The site on this target sets an awkward chemical problem: a greasy strip hemmed in by charge. The target is the Stage 0 sporulation protein A homolog from Lachnospiraceae, a response regulator of the family that governs entry into sporulation. Every structure and outcome here came from a prediction model; no assay measured any of it.

Target sequence: MKTILIIEDDIMIQNALGELLRVSGYQVFQSCNGMEGVEKFKKNKVDLILLDIMMPEKDGFDVCREVREMSQVPIIILTALDEEDAEVKCFDLKADDYIVKPYSVRVVLKRIEAIFRRANVGNQQEEDCLVYENLKLDLASRTVYVNGKEVFLTRIEFDIVKYLIRNQGKVCTRYELLSEVWECEYCTGEREVNFHIMNLRKKGIQGIQTVRGIGYKIGK

Along the target's helices, Ile11, Met12, Ile13, Ala16, Leu20, Val23, Val105 and Leu109 offer oily surface. Around them sit acids (Glu8, Asp10, Glu19) and bases (Arg22, Lys101, Arg106), with Pro102 and Tyr103 in a neighboring loop. A binder has to cover the oil without stranding the charges. The starting design, an 89-residue minibinder, laid its helices 2 and 3 across this surface.

Starting binder sequence: SRAVERLERMMERGIANGDEEELVDFLLQVAFAARSSGRPDEEARRLLDQFREFLRALRRADRDGDDEGRARVLRAIRDVADRLLRAAR

In silico complex, binder last:
Amino acid sequence: MKTILIIEDDIMIQNALGELLRVSGYQVFQSCNGMEGVEKFKKNKVDLILLDIMMPEKDGFDVCREVREMSQVPIIILTALDEEDAEVKCFDLKADDYIVKPYSVRVVLKRIEAIFRRANVGNQQEEDCLVYENLKLDLASRTVYVNGKEVFLTRIEFDIVKYLIRNQGKVCTRYELLSEVWECEYCTGEREVNFHIMNLRKKGIQGIQTVRGIGYKIGK
Amino acid sequence: SRAVERLERMMERGIANGDEEELVDFLLQVAFAARSSGRPDEEARRLLDQFREFLRALRRADRDGDDEGRARVLRAIRDVADRLLRAAR
């Protein structure tokens, strides 16, 4: 049985998420703030964290940093994106995924299942790495190097870059990226794709071209 | 009003099919709407807690094969959902 920790200051949202996850067969711990959340994380075995980054003050950012000092536990960020605020606040976060509010229960469950599924697959035989100009993707370690220097990417960011490099020269539509990277037919987050591309560019991933009104590509 | 209409359809589908996931989604969307209004509404919180308890009762009725209990619980869920939707208007 997998255990999920919810860190969310709004008690009504927190309780709704708690009910969802319990119905779905998870053990659930709930916390109304970051300090309590980190305490519960330390005292209990937690397999995934759902974290509202936009709690009062910078509590959610502090939680991400503190947890990452001691663990690689999967973290999914729940966020109310304002493009400017998201750009400033989400840069350099080492979370495994982001979900934009308002979200459906289906989106939450599919993202959790995808994370747990990937952990079980392990290092199945793939090509050792992908190279495009100054980018090198180590597929086994899921590490990206830009000009030989390691750059941290989230799972989604890595999978986007991998997909674009494998489809060099092709314009990959936002729908195609949602379908292939998120594996979710009911995800309608075109803005979510845009934010991940923006974050990739900020992290120094060059060569991603916007094809206005269609999608994204790498290469000519 | 379009948001309220969407919530009404979600609730209706969940009730008609006894679809617990759809009903939990309704619960979550109402909680988001309550957050957006700013201040906690004690009536809304009480109704959401009651809705959650009825969802647990629905799950027990399904597990136990209690068809009559299931029908009673679904009617109770509809009543609470209708109250939540009136508060949202």
């Amino acid at each position: 049985m997998k255990t999920i920790l919810i860190i969310e200051d709004d008690i009504m949202i927190q309780n709704a998420l708690g009910e969802l996850l319990r119905v779905s067969g998870y053990q659930v711990f709930q916390s109304c703030n970051g300090m309590e959340g980190v305490e519960k994380f330390k005292k209990n075995k937690v397999d995934l964290i759902l974290l509202d980054i936009m709690m009062p003050e910078k509590d959610g950012f502090d939680v991400c940093r503190e947890v990452r000092e001691m663990s690689q536990v999967p973290i999914i960020i729940l966020t109310a994106l304002d493009e400017e605020d998201a750009e400033v606040k989400c840069f350099d976060l080492k979370a495994d995924d982001y979900i934009v509010k308002p979200y459906s229960v289906r989106v939450v469950l599919k993202r959790i299942e995808a994370i747990f599924r990937r952990a079980n697959v392990g290092n199945q035989q793939e090509e050792d790495c992908l190279v495009y100009e100054n980018l090198k993707l180590d597929l086994a370690s899921r590490t990206v190097y830009v000009n030989g220097k390691e750059v941290f990417l989230t799972r989604i960011e890595f999978d986007i870059v991998k997909y674009l490099i494998r489809n060099q020269g092709k314009v990959c539509t936002r729908y195609e990226l949602l379908s292939e990277v998120w594996e979710c037919e009911y995800c309608t987050g075109e803005r979510e794709v845009n934010f991940h591309i923006m974050n990739l560019r900020k992290k120094g991933i060059q060569g991603i071209q916007t094809v206005r009104g269609i999608g994204y590509k790498i290469g000519k | 009003s379009r948001a309220v209409e969407r919530l009404e359809r979600m609730m209706e589908r969940g009730i008609a099919n006894g679809d617990e996931e759809e009903l939990v989604d309704f619960l979550l969307q109402v909680a988001f709407a309550a957050r957006s209004s700013g201040r906690p509404d004690e009536e809304a919180r009480r109704l959401l807690d009651q809705f959650r308890e009825f969802l647990r009762a629905l799950r027990r009725a399904d597990r136990d094969g209690d068809d009559e209990g299931r029908a009673r619980v679904l009617r109770a869920i509809r009543d609470v959902a209708d109250r939540l939707l009136r508060a949202a208007r």

The first candidate carried E20L, D25Y and L28W, all on binder helix 2. Glu20 had rested against target Val23, close to the like-charged Glu19; Asp25 had touched Ser104 and Val105 and hydrogen-bonded to the backbone of Val105; Leu28 had nestled against Ala16, Tyr103 and Val105. The candidate came out far behind in the prediction, and the starting design remained the current lead. The model found no dependable placement for the new side chains. Three larger or greasier groups at once may have been too bulky for this surface, though no single one can be blamed.

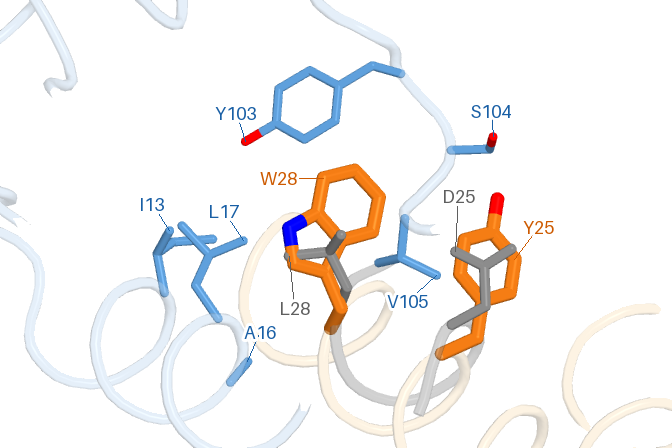
Close-up of L28W and D25Y, with the old side chains in gray, the new ones in orange and target residues including Ala16, Tyr103 and Val105 in blue. These views use one predicted model apiece and draw its polar contacts as dashes; the text counts only contacts that most of the models share.

The next candidate combined E21F, D25W and F32M. Binder Glu21 had only grazed Val105 and Leu109, Asp25 held its bond to the Val105 backbone, and Phe32 covered Ile13, Lys101, Pro102 and Tyr103 of the target. The set was predicted to be severely damaging, so the lead stood. No reliable contacts were modelled afterwards. Tryptophan cannot replace the negative charge of Asp25, which may be part of the trouble.

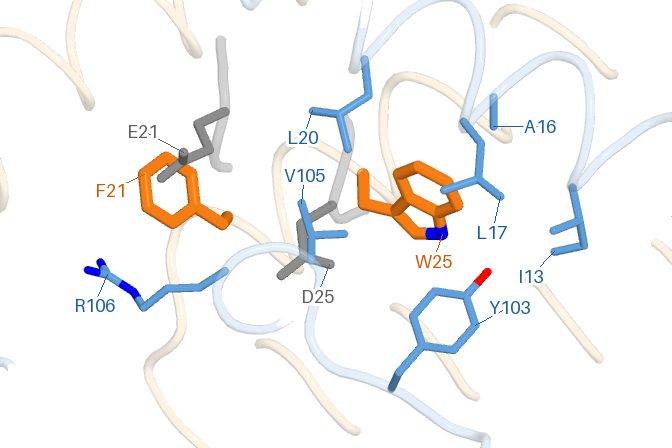
Close-up of D25W and E21F beside target residues including Leu20, Tyr103 and Val105.

A31S, R45A and R56K followed. Binder Ala31 had sat against Met12 and Ile13, Arg45 on helix 3 had covered Met12, and Arg56 had formed a salt bridge with Glu19 while lying near the like-charged Arg22. Predicted binding was reduced, and the lead was kept. The new interface was not resolved with confidence. One plausible cost was cutting the long Arg45 down to alanine, which leaves less side chain to cover Met12.

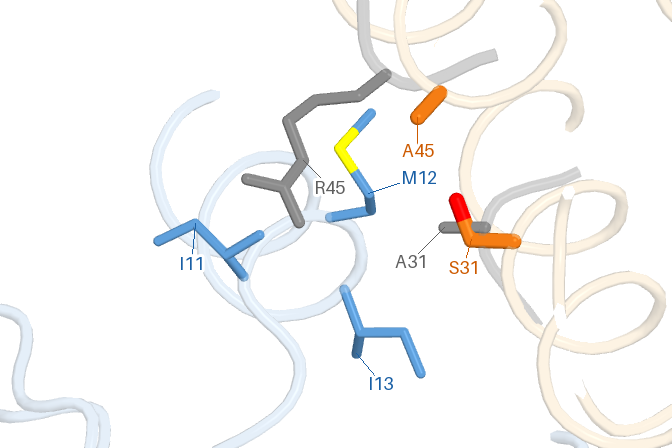
Close-up of A31S and R45A near the target's Ile11, Met12 and Ile13.

Another candidate paired E21Y with F32T. Glu21 had made only slight contact with Val105 and Leu109, whereas Phe32 was the broad cover over Ile13 and the Lys101–Tyr103 loop. The modelled interaction became much weaker, and neither mutation was adopted. The model gave no trustworthy contacts for either residue. Threonine is much smaller than phenylalanine and partly polar, so lost cover at 32 was a reasonable suspicion, but the pair did not separate the two effects.

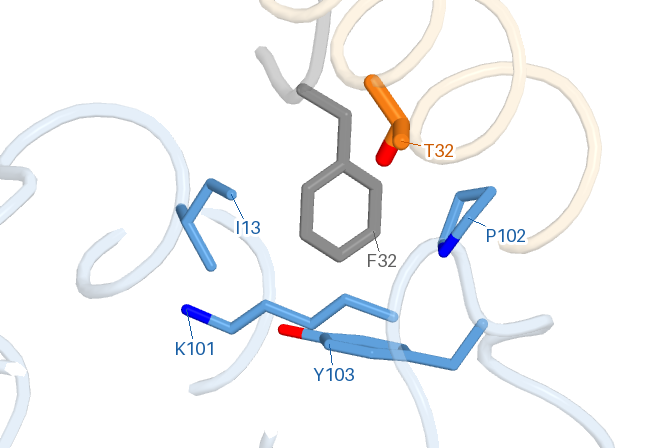
Close-up of F32T with the target's Ile13, Lys101, Pro102 and Tyr103.

E20Y and D25Y then put two tyrosines on the same helix. They replaced the glutamate lying against Val23 near Glu19, and the aspartate bonded to the backbone of Val105. The result was a large predicted loss, leaving the lead unchanged. Neither tyrosine settled into a dependable position. As with the earlier aromatics at 25, the acid's charge was gone and a much bulkier group stood in its place.

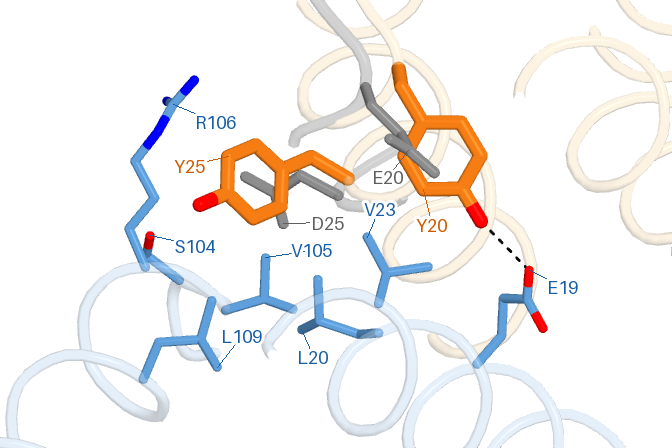
Close-up of D25Y and E20Y among target residues including Glu19, Val23, Ser104 and Val105.

With E20I and L28W, position 25 kept its aspartate. Glu20 had touched Val23 beside Glu19; Leu28 had filled in against Ala16, Tyr103 and Val105. Again the candidate fell far behind in the prediction and was set aside. Its contacts could not be modelled reliably. Tryptophan is much larger than leucine, and crowding at 28 would fit both candidates that carried L28W, although each also changed residue 20.

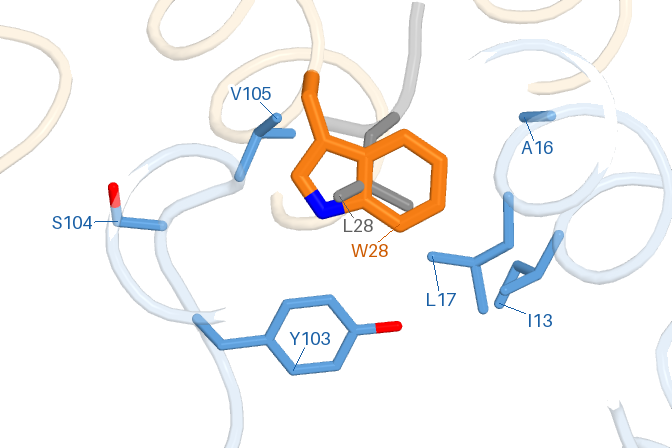
Close-up of L28W near target residues including Ile13, Ala16, Tyr103 and Val105.

D25F, L27M and R45L came together next. Asp25 supplied the bond to the Val105 backbone, Leu27 leaned on Ala16, and Arg45 covered Met12. This trio was predicted to be strongly damaging, and the lead held. No confident arrangement emerged. Phenylalanine, like tyrosine and tryptophan before it, offered bulk where the lead had a small acid; that is the likeliest culprit, but the other two mutations blur the reading.

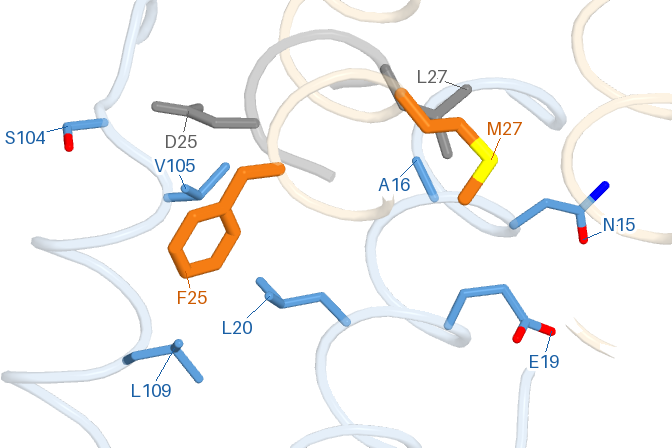
Close-up of D25F and L27M with target residues including Ala16, Leu20, Ser104 and Val105.

A smaller set held E21D and R45P. Glu21 had scarcely met Val105 and Leu109, and Arg45 had lain over Met12. Predicted binding was worse, so the lead went forward unaltered. The model could not place the new contacts. E21D merely shortened an acid, while R45P removed a long, charged side chain; the second looks the more disruptive change, but this is inference from a pair.

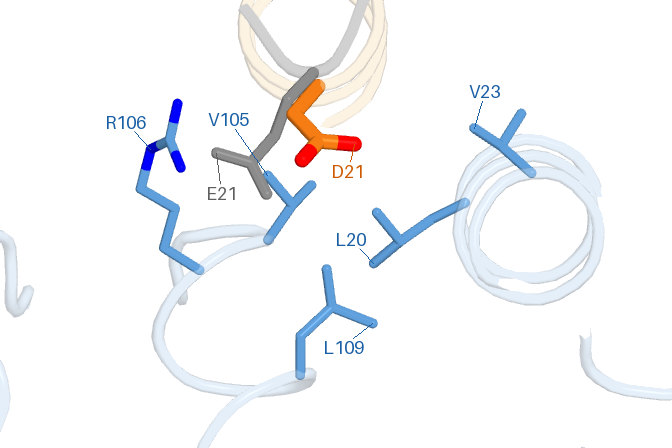
Close-up of E21D near target residues including Leu20, Val23, Val105 and Leu109.

F32M and R59T tested the two ends of the contact surface. Phe32 had covered Ile13, Lys101, Pro102 and Tyr103; Arg59, on helix 3, had bridged to Glu19 and touched Val23. Predicted binding was essentially unchanged, and without a gain the pair was not carried forward. Met32 kept Ile13 and Tyr103 but lost Lys101 and Pro102, Thr59 met nothing steadily, and binder Glu20 drew away from Glu19 and Val23. Methionine is flexible and oily, which may explain why some of the cover survived.

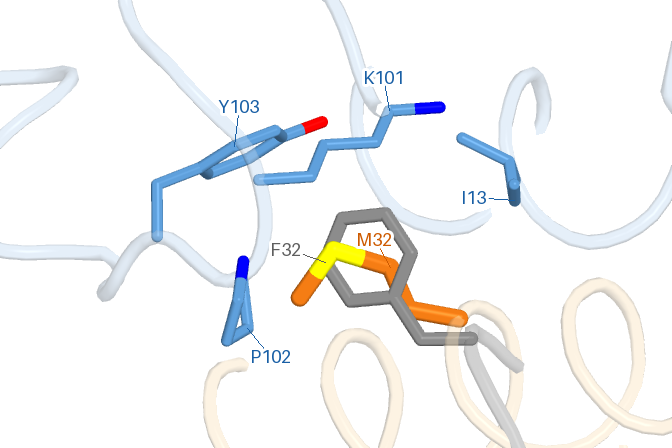
Close-up of F32M with the target's Ile13, Lys101, Pro102 and Tyr103.

L27Q and R35Q each introduced a glutamine. Leu27 had rested on Ala16; Arg35 had formed salt bridges with Asp9 and Asp10 and also lain against Ile13. The candidate came out ahead in the prediction, and both mutations entered the current lead. Gln27 still touched Ala16 and Gln35 still touched Ile13, but the salt bridges were gone. The contacts therefore do not explain the gain, nor do they show which glutamine mattered.

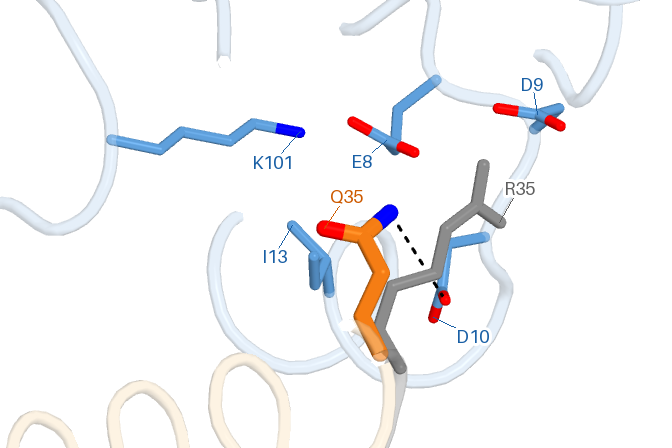
Close-up of R35Q near the target's Glu8, Asp9, Asp10, Ile13 and Lys101.

On this new lead, F32M returned with L48I and R56K. Phe32 spanned Ile13 and the Lys101–Tyr103 loop, Leu48 lay against Met12, and Arg56 bridged to Glu19 near Arg22. The modelled interaction got weaker, and the lead was retained. Met32 kept all of its predecessor's contacts and Ile48 kept Met12, but Lys56 only skimmed Glu19, and binder Arg45 lost Ile11. The weakened hold on Glu19 may have contributed, since the other two replacements preserved their contacts.

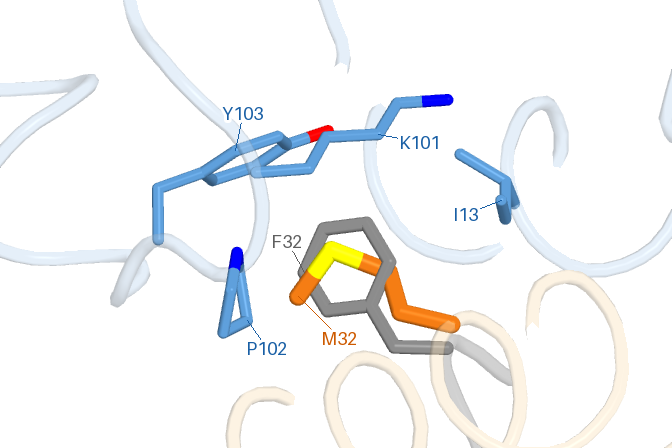
Close-up of F32M against the target's Ile13, Lys101, Pro102 and Tyr103.

E20V and R59A changed two residues near the same target acid. Glu20 touched Val23 while sitting close to Glu19, and Arg59 bridged to Glu19. The pair was predicted to be tolerated, with no real change, and so was not adopted. Val20 kept Val23 without the like charge, Ala59 had no steady contact, and binder Arg56 newly lay against Glu19. Relief of repulsion at 20 might have offset the lost salt bridge at 59.

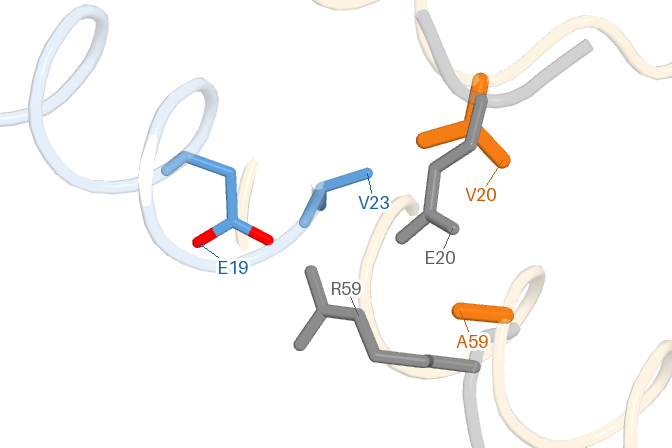
Close-up of E20V and R59A around the target's Glu19 and Val23.

A34G, A44K and L55I were tried together. Ala34 had sat on Met12, Ala44 had just reached Met12, and Leu55 had lightly met Glu19. Predicted binding declined, and the lead stayed put. Gly34 lost its contact, Lys44 gained a fuller one with Met12, and Ile55 behaved as leucine had. Glycine has no side chain to offer and tends to loosen helices, a likely cost that the extra lysine contact did not repay.

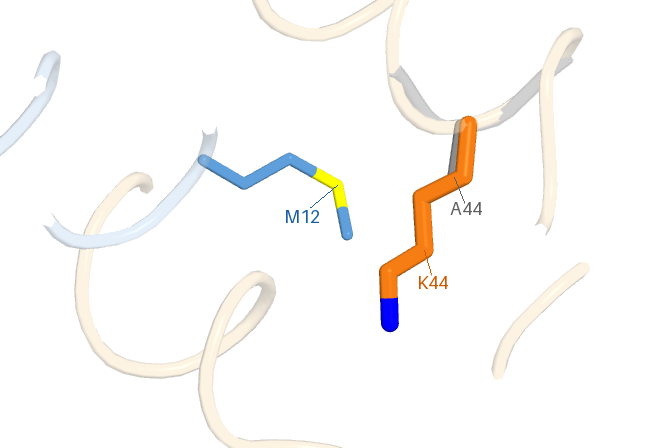
Close-up of A44K beside the target's Met12.

E20V came back, this time with E21Y. Glu20 was still touching Val23 near Glu19, and Glu21 lay against Val105. This produced a large predicted gain, and both mutations joined the lead. Val20 held Val23, while Tyr21 reached Leu20, Val23 and Leu109. Arg56 now rested on Glu19, and Arg59 exchanged its salt bridge there for contact with Val23. An aromatic ring suits that oily patch better than a charged acid, which probably helped, though the pair was never split.

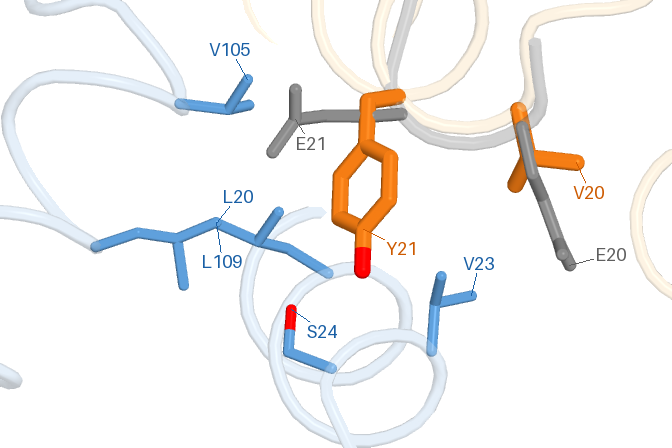
Close-up of E21Y and E20V with the target's Leu20, Val23, Ser24, Val105 and Leu109.

V24I, D25E and L55V were small changes by comparison. Val24 had touched Leu20, Asp25 had met Ser104 and Val105 and bonded to the latter's backbone, and Leu55 had only brushed Glu19. The set was predicted to be advantageous, and all three were carried forward. Ile24 reached Glu19, Leu20 and Val23; Glu25 preserved every contact of the aspartate; Val55 touched nothing steadily. Tyr21 also gained a hydrogen bond to Ser24. The slightly larger isoleucine may have improved the oily cover.

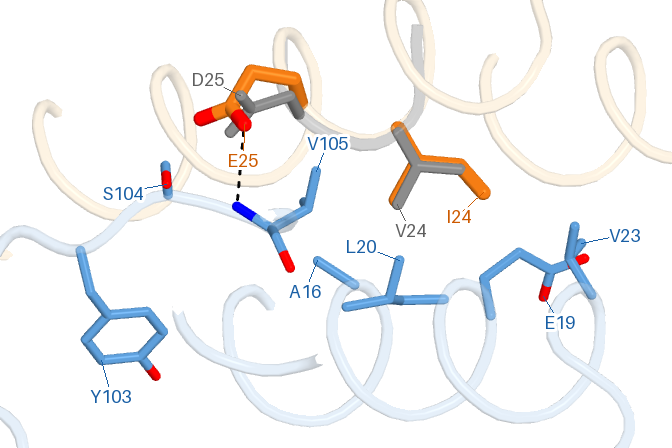
Close-up of V24I and D25E near target residues including Glu19, Leu20, Val23, Ser104 and Val105.

Y21L and F32N altered both aromatic positions. Tyr21 had covered Leu20, Val23 and Leu109 with a hydrogen bond to Ser24; Phe32 had covered Ile13, Lys101, Pro102 and Tyr103. The candidate came out behind, and the lead was unaltered. Leu21 made only faint contacts and lost the hydrogen bond, while Asn32 retained Ile13 alone, despite Gln35 gaining Asp10. Smaller side chains, one of them polar, plausibly gave poorer cover.

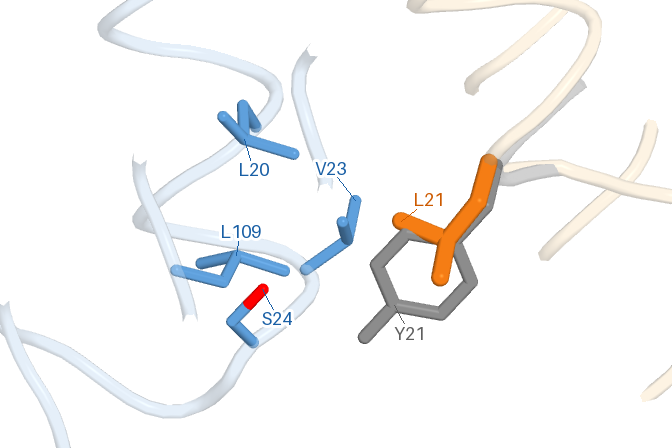
Close-up of Y21L beside the target's Leu20, Val23, Ser24 and Leu109.

The last candidate held F32L and R52H. Phe32 had its usual four partners, and Arg52 on helix 3 lay against Asn15 and Glu19. The prediction showed no meaningful difference, so neither mutation was taken up. Leu32 and His52 kept all those contacts. Gln35 gained a hydrogen bond to Lys101 and Arg59 a salt bridge with Glu19, but Ala34 lost Met12 and Arg45 lost both Ile11 and Met12. Leucine's oily character probably suited the Phe32 site, with gains and losses elsewhere roughly balancing.

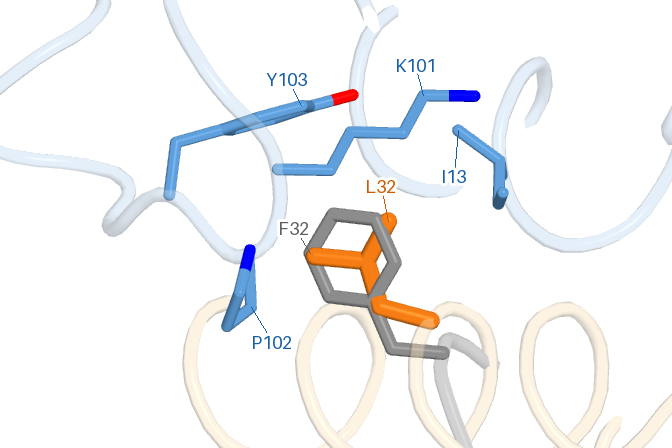
Close-up of F32L with the target's Ile13, Lys101, Pro102 and Tyr103.

The overall best was therefore the candidate that added V24I, D25E and L55V to E20V, E21Y, L27Q and R35Q. It was predicted to bind far better than the starting design, with a confidently modelled interface.

Final binder sequence: SRAVERLERMMERGIANGDVYELIEFQLQVAFAAQSSGRPDEEARRLLDQFREFVRALRRADRDGDDEGRARVLRAIRDVADRLLRAAR

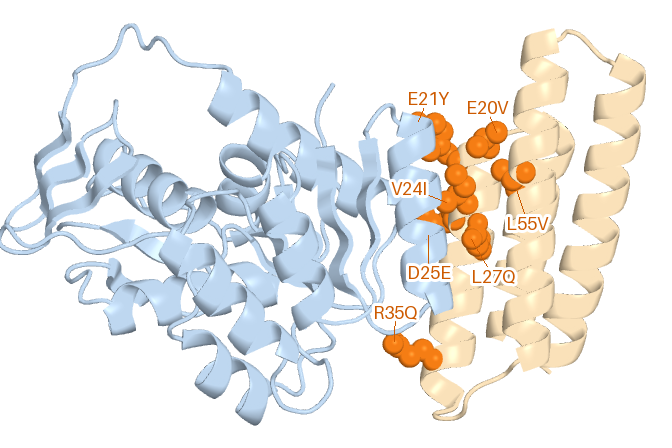
The whole final complex, with the target in pale blue, the binder in pale orange and the side chains that differ from the start as orange spheres.

What the predictions favor is a binder that matches the target's oily strip while respecting its charged rim. Near Leu20, Val23 and Leu109, they favor valine at 20, tyrosine at 21 and isoleucine at 24, though these arrived in groups. Position 25 wants a compact acid bonded to the backbone of Val105: glutamate served as well as aspartate in the contacts, while every set with an aromatic there fared far worse. Leucine at 28 is best left alone, since both sets with tryptophan failed badly. Position 32 wants an oily side chain over Ile13 and the Lys101–Tyr103 loop; phenylalanine, leucine and perhaps methionine can serve, whereas the sets with threonine or asparagine lost ground. Glutamine was acceptable at 27 and 35, for reasons the contacts leave open. On helix 3, it seems prudent to keep arginine at 45 over Met12 and at 56 beside Glu19, because no set that replaced either one improved the prediction. Arginine at 59 looks more negotiable, and alanine at 34 is safer than glycine.